# Designing a minibinder for ribosomal protein bS16

A tyrosine on one of the target's strands offers a ring to pack against in a site rich in lysine and arginine. The target is small ribosomal subunit protein bS16 from Chloroflexus aggregans, and the binder is a helical protein of 64 residues. All structures and binding effects here are computed, not measured.

Target sequence: MVKIRLRRTGKTKQPSYRIVVADSRSPRDGKFIETIGYYLPTRQPKVLEVNADRARYWLGVGAQPTDVVVKLLKRVNILDEQGKVVAES

Starting binder: MDFAELFALLSKETQRRFDIIDGAIDAAAANSGGDAEDFYTELGVLFFEEFFEELKREDARRQQ

Folding the sequences together gives this model.
């Protein structure tokens, strides 16, 4: 199963996260298929950047976002309030 | 004011307690696989978001 998940890259007091596409069955080798964005929750203003084209592609082929990733994708209007992919308009 | 600036205003005891909790969440995520790693990673995001919002509210209260 392919997941869209967060990977913490920051240090203590400097949290930063990459939004990555990874195979859920391969956590032990730490390999990611693709990085599609990043989230810096303690910056002012908060930094949330997502490559919308890549996110829509992976969602379209069945990649499963984790609960927090769903919330982040809603914040950038890639998913609607029902969690469905928003058409590019 | 960003998180680092607000954090620096806390007592050293509060800073130490935060570092312990943050470190424990990060270690749990790093030593877990699959869904468990995702759970602890996402718990860490929520912890930072909630803590930062509380710091901002407390700073605003003290300014009043």
């Amino acid at each position: 199963m392919v997941k869209i998940r967060l990977r913490r890259t920051g240090k203590t007091k400097q949290p930063s996260y990459r939004i990555v596409v990874a195979d859920s069955r391969s956590p032990r080798d730490g390999k990611f298929i693709e990085t599609i964005g990043y989230y810096l929750p303690t910056r002012q203003p908060k930094v949330l950047e997502v490559n919308a084209d890549r996110a829509r592609y992976w969602l379209g082929v069945g990649a499963q976002p984790t609960d927090v990733v769903v919330k982040l994708l809603k914040r950038v209007n890639i998913l609607d309030e029902q969690g469905k992919v928003v058409a590019e308009s | 004011m960003d998180f680092a600036e607000l954090f620096a205003l806390l007592s050293k005891e509060t800073q130490r307690r935060f570092d312990i909790i943050d470190g424990a969440i990060d270690a749990a995520a790093a030593n877990s696989g699959g869904d468990a790693e995702d759970f602890y990673t996402e718990l860490g995001v929520l912890f930072f978001e909630e803590f930062f919002e509380e710091l901002k509210r407390e700073d605003a209260r003290r300014q009043q």

Each variant changes the current lead, which is initially the starting binder.

## Variant 1

Binder Phe3 rests against target Lys13 and Thr42, and binder Phe52 also meets that threonine. Should changing phenylalanine 3 to leucine and phenylalanine 52 to asparagine leave binding intact?

Result: No, predicted binding is far worse, with no reliable pose. Lost aromatic packing may be responsible, but the two effects cannot be separated.

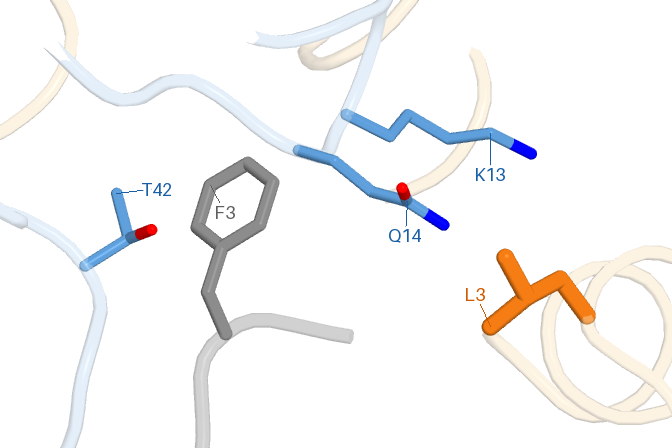
Phenylalanine 3 (gray) to leucine (orange), overlaid on the lead's pose, with target Lys13, Gln14 and Thr42 in blue. The close-ups each come from a single predicted structure, whose polar contacts are dashed; the discussion ignores those that don't recur across predictions.

## Variant 2

Binder Asp38, in helix 3, forms salt bridges with target Lys3 and Arg5 and contacts Thr66. Is changing aspartate 38 to asparagine favourable?

Result: No, it is predicted to be strongly unfavourable, and the binder cannot be placed confidently. Asparagine is similar in size but neutral, suggesting that the charge matters.

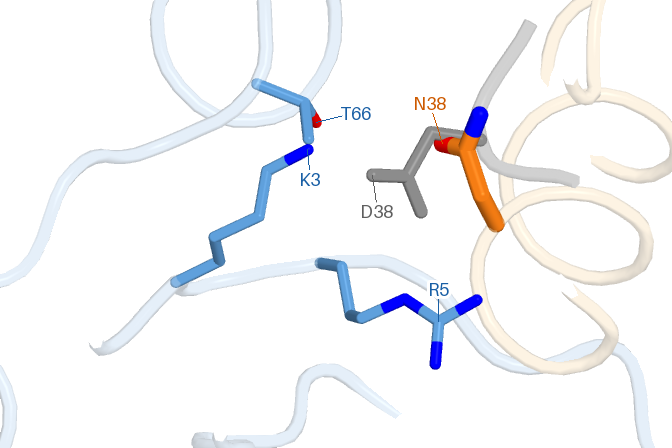
Aspartate 38 to asparagine, overlaid beside target Lys3, Arg5 and Thr66.

## Variant 3

Binder Phe48, in helix 3, lies against target Pro15 and Thr42. Does changing phenylalanine 48 to alanine disrupt association?

Result: Yes, modelled association is severely disrupted, leaving the pose uncertain. A methyl group probably cannot cover the surface that the ring does.

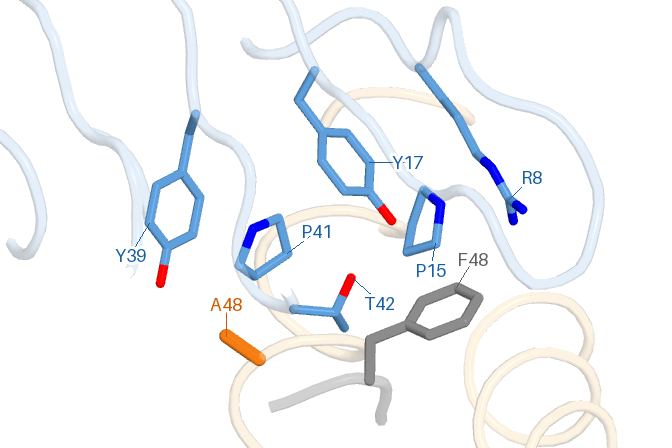
Phenylalanine 48 to alanine, overlaid beside target Pro15, Tyr17 and Thr42.

## Variant 4

Binder Lys56, in helix 3, only grazes target Gln44. Should changing lysine 56 to phenylalanine alter binding?

Result: Yes, predicted binding becomes far worse, and no dependable pose emerges. So faint an original contact does not explain the loss.

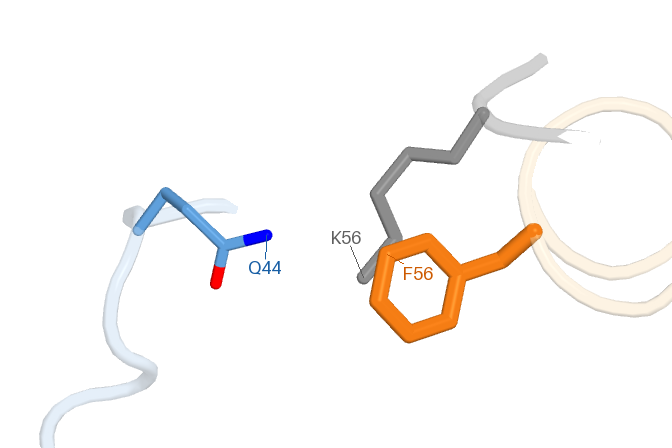
Lysine 56 to phenylalanine, overlaid beside target Gln44.

## Variant 5

Binder Asp38 pairs with target Lys3 and Arg5, while binder Glu49 hydrogen-bonds to target Tyr39 and pairs with Arg75. Is it favourable to change aspartate 38 to glutamate and glutamate 49 to tyrosine?

Result: No, computed binding is far poorer and the placement unclear. The longer acid may fit badly, the tyrosine may lack a useful charge, or both.

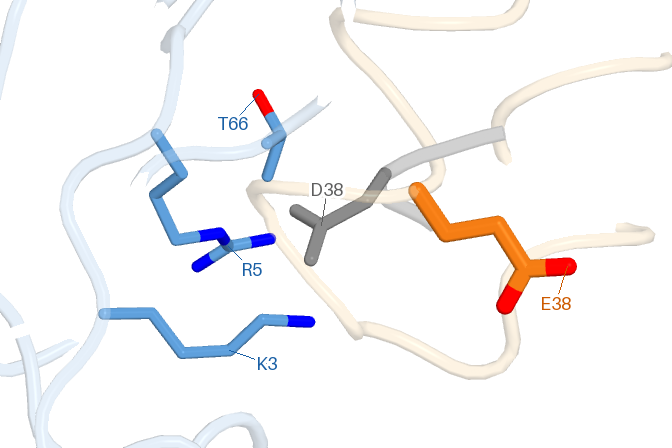
Aspartate 38 to glutamate, overlaid beside target Lys3, Arg5 and Thr66.

## Variant 6

Binder Glu49 reaches from helix 3 to target Tyr39 and Arg75. Does changing glutamate 49 to isoleucine alone disrupt association?

Result: Yes, predicted association suffers greatly, with no trustworthy pose. The likely reason is that a hydrocarbon side chain supplies neither hydrogen bond nor salt bridge.

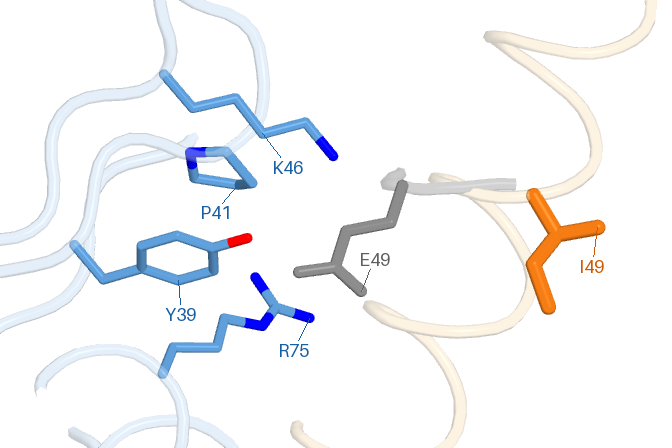
Glutamate 49 to isoleucine, overlaid beside target Tyr39 and Arg75.

## Variant 7

Binder Phe3, in helix 1, sets its ring against target Lys13 and Thr42. Should changing phenylalanine 3 to glutamate leave binding intact?

Result: No, binding is expected to be far worse, and the pose is unresolved. Although an acid could pair with lysine, this spot appears to prefer packing against the lysine's carbon chain.

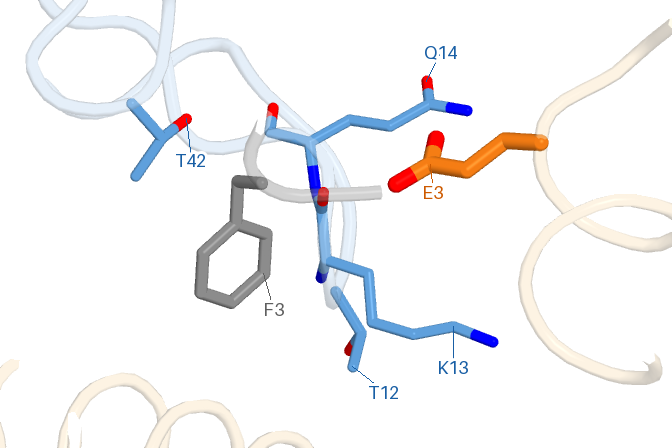
Phenylalanine 3 to glutamate, overlaid beside target Lys13 and Thr42.

## Variant 8

Binder Phe18, in helix 2, brushes target Lys13. Is changing phenylalanine 18 to leucine favourable?

Result: No, predicted binding is worse, without a reliable placement. The light contact explains little, though the ring may support the binder's own fold.

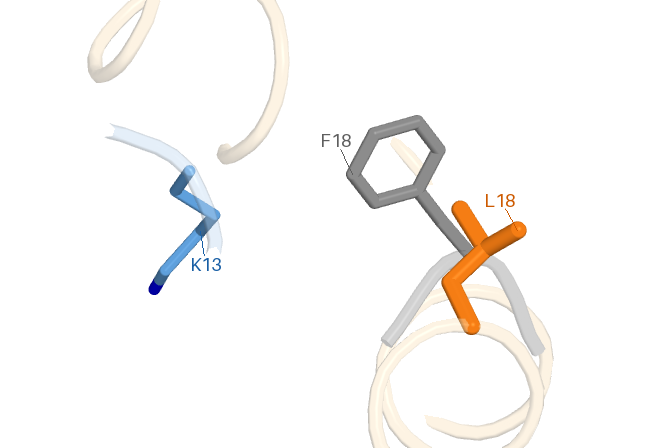
Phenylalanine 18 to leucine, overlaid beside target Lys13.

## Variant 9

Binder Phe3 contacts target Lys13 and Thr42, and binder Val45, in helix 3, sits against target Tyr17. Does changing phenylalanine 3 to valine and valine 45 to threonine disrupt association?

Result: Yes, modelled association is much worse and the pose doubtful. Either removing the ring or adding a hydroxyl to a nonpolar contact could be responsible.

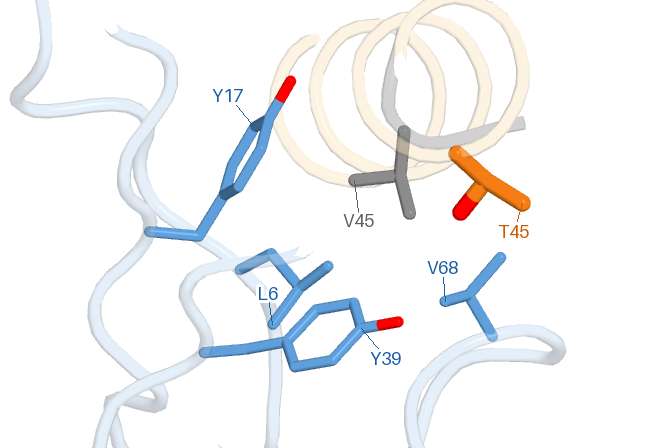
Valine 45 to threonine, overlaid beside target Leu6, Tyr17 and Tyr39.

## Variant 10

Binder Asp35, in helix 3, forms a salt bridge with target Lys3. Should changing aspartate 35 to isoleucine alter binding?

Result: Yes, predicted binding improves, and this becomes the current lead. Isoleucine hardly reaches target Lys3, and binder Glu42 loses its packing against target Thr66. However, binder Phe3 gains a backbone-to-backbone hydrogen bond with target Thr42, binder Asp19 pairs with target Lys13, and binder Leu46 meets target Val68. The benefit may come from the binder settling differently.

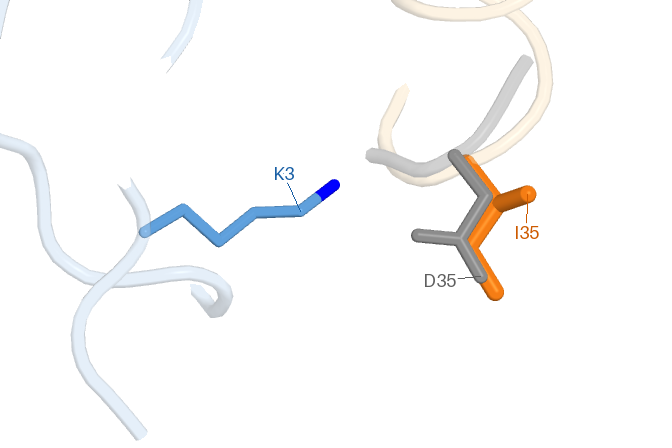
Aspartate 35 to isoleucine, with target Lys3.

## Variant 11

Binder Val45 leans on target Tyr17, and binder Lys56 now lies near the like charge of target Lys46. Is it favourable to change valine 45 to alanine and lysine 56 to serine?

Result: No, the pair is predicted to be strongly unfavourable. Alanine still contacts target Tyr17, adding a backbone hydrogen bond, and serine skims target Gln44. Binder Phe3 loses its backbone bond and binder Phe48 leaves target Pro41, which may outweigh new contacts at binder Glu49. Neither change can be singled out.

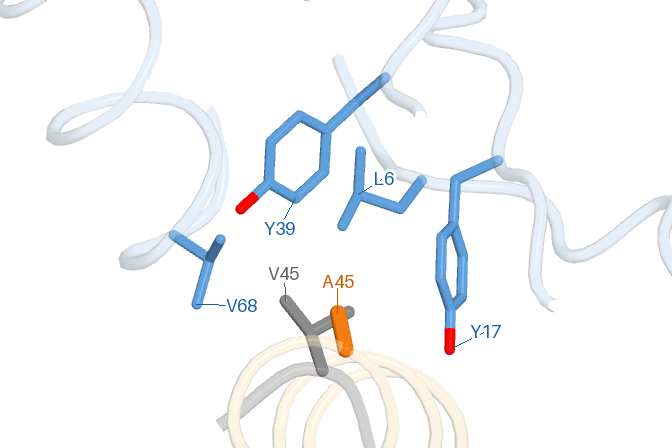
Valine 45 to alanine, with target Leu6, Tyr17 and Tyr39.

## Variant 12

Binder Glu42 hydrogen-bonds to target Thr66 and the Val68 backbone, while binder Phe48 covers target Pro15, Pro41 and Thr42. Does changing glutamate 42 to aspartate and phenylalanine 48 to histidine disrupt association?

Result: Yes, computed association is far worse. Aspartate keeps both hydrogen bonds, but histidine misses target Pro41, and binder Asp38 loses packing against target Arg5. The shorter acid or the smaller, more polar ring may be at fault.

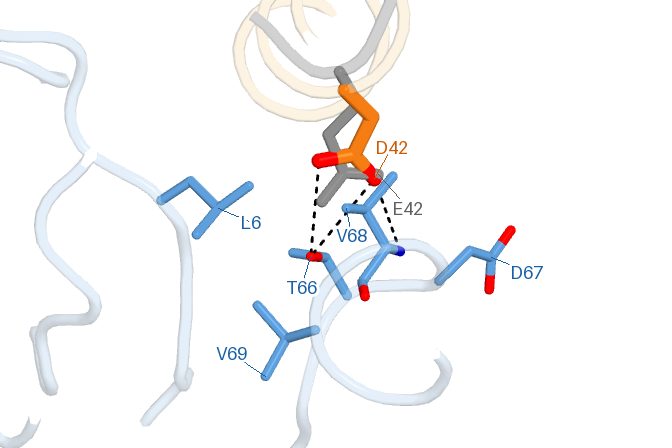
Glutamate 42 to aspartate, with target Thr66, Asp67 and Val68.

## Variant 13

Binder Lys56 holds a positive charge near target Lys46. Should changing lysine 56 to leucine leave binding intact?

Result: Yes, predicted binding is about the same, and the change is not kept. Leucine rests against target Gln44, but that contact and the removal of the charge apparently bring little net benefit.

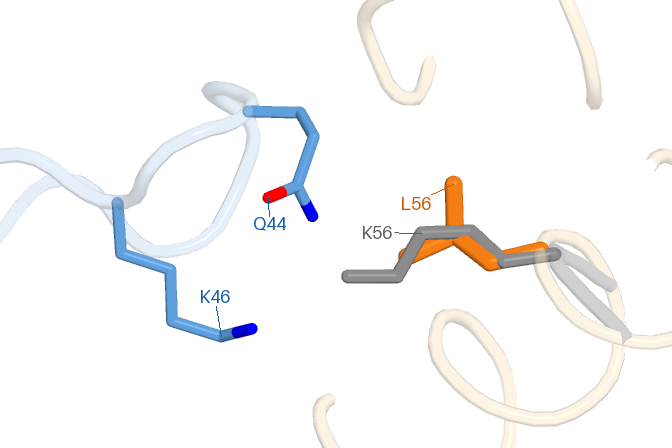
Lysine 56 to leucine, with target Gln44 and Lys46.

## Variant 14

Binder Ile35 grazes target Lys3, and binder Glu49 hydrogen-bonds to target Tyr39. Is it favourable to change isoleucine 35 to threonine and glutamate 49 to valine?

Result: No, predicted binding is worse. Threonine makes no lasting contact, and valine only brushes target Tyr39, Pro41 and Lys46. The lost hydrogen bond is a plausible cause, consistent with variant 6, though either change may contribute.

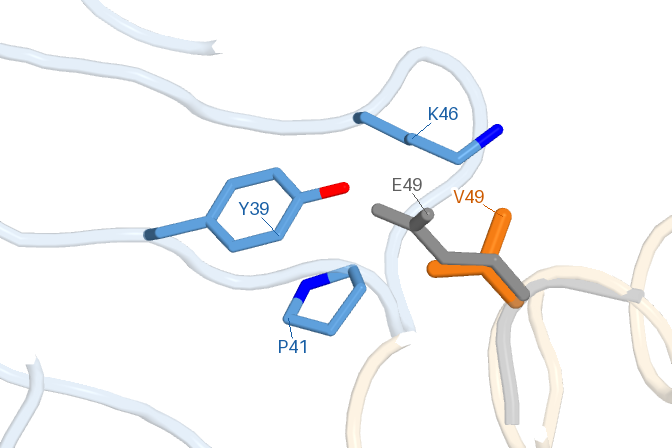
Glutamate 49 to valine, with target Tyr39, Pro41 and Lys46.

## Variant 15

Binder Phe48 lies across target Pro15, Pro41 and Thr42. Does changing phenylalanine 48 to tyrosine disrupt association?

Result: No, modelled association improves, and this becomes the current lead. Tyrosine keeps target Pro15 and Thr42, trades Pro41 for Lys13, and hydrogen-bonds to that lysine's backbone. Binder Val45 also gains target Tyr39, and binder Phe52 gains target Arg43. The hydroxyl probably adds an anchor while the ring preserves packing.

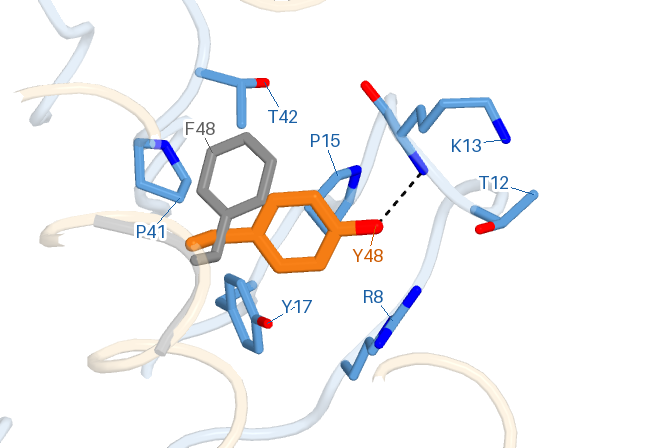
Phenylalanine 48 to tyrosine, with target Lys13, Pro15 and Thr42.

## Variant 16

Binder Asp2, in a loop, lightly touches target Thr42, Arg43 and Gln44, while binder Asp38 bridges target Lys3 and Arg5. Should changing aspartate 2 to threonine and aspartate 38 to serine alter binding?

Result: Yes, binding is predicted to be far worse. Threonine has no stable contact, and serine scarcely reaches target Arg5. Losing both salt bridges probably matters, as variant 2 suggests, although this pair cannot isolate the cause.

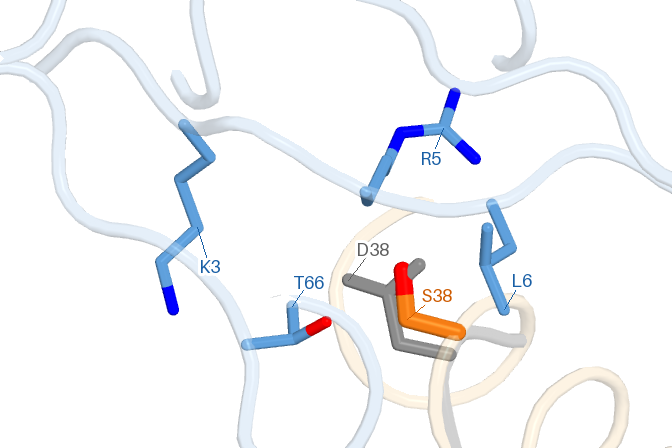
Aspartate 38 to serine, with target Lys3, Arg5 and Thr66.

## Variant 17

Binder Leu10, in a loop, has no consistent target contact, while binder Glu37, in helix 3, pairs with target Arg5 and lies against Arg28. Is it favourable to change leucine 10 to alanine and glutamate 37 to histidine?

Result: Yes, predicted binding improves, and both changes are kept. Alanine likewise has no consistent contact. Histidine stays against target Arg28 without the Arg5 salt bridge, and binder Asp22 loses its bridge to target Arg8. These contacts do not explain the gain, and neither change alone can be credited.

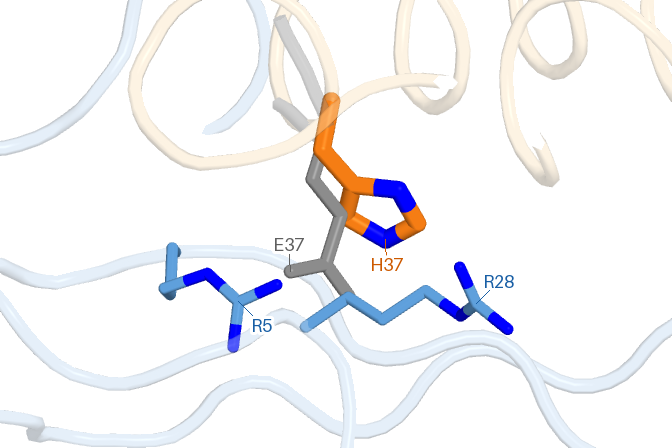
Glutamate 37 to histidine, with target Arg5 and Arg28.

## What the target wants

The best design is variant 17, which carries Ala10, Ile35, His37 and Tyr48. It has a confidently modelled interface and is predicted to bind far better than the start.

Final binder: MDFAELFALASKETQRRFDIIDGAIDAAAANSGGIAHDFYTELGVLFYEEFFEELKREDARRQQ

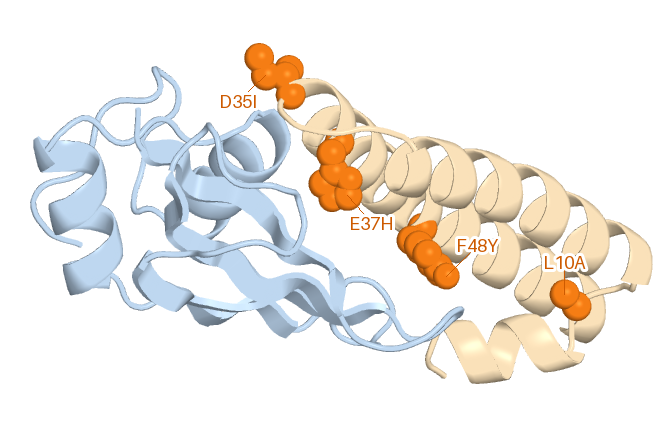
The final complex, with the target pale blue, the binder pale orange and side chains that differ from the start as orange spheres.

The predictions favour aromatic rings against the target's Lys13 and Thr42 loops: phenylalanine at binder position 3 and tyrosine at 48, with Phe18 retained. They also favour well-placed acids, with binder Asp38 facing target Lys3 and Arg5, and binder Glu49 bonding to target Tyr39 and, in the final model, pairing with Lys71.

Binder Val45 against target Tyr17, binder Glu42 against target Thr66 and Val68, and binder Phe52 against target Thr42 also seem worth keeping, although each is changed only in combination.

Not every salt bridge is needed, since binder positions 35 and 37 can give up their acids. The predictions argue against removing the rings at 3, 18 and 48, neutralising the acids at 38 and 49, or placing phenylalanine at 56, where leucine is tolerated.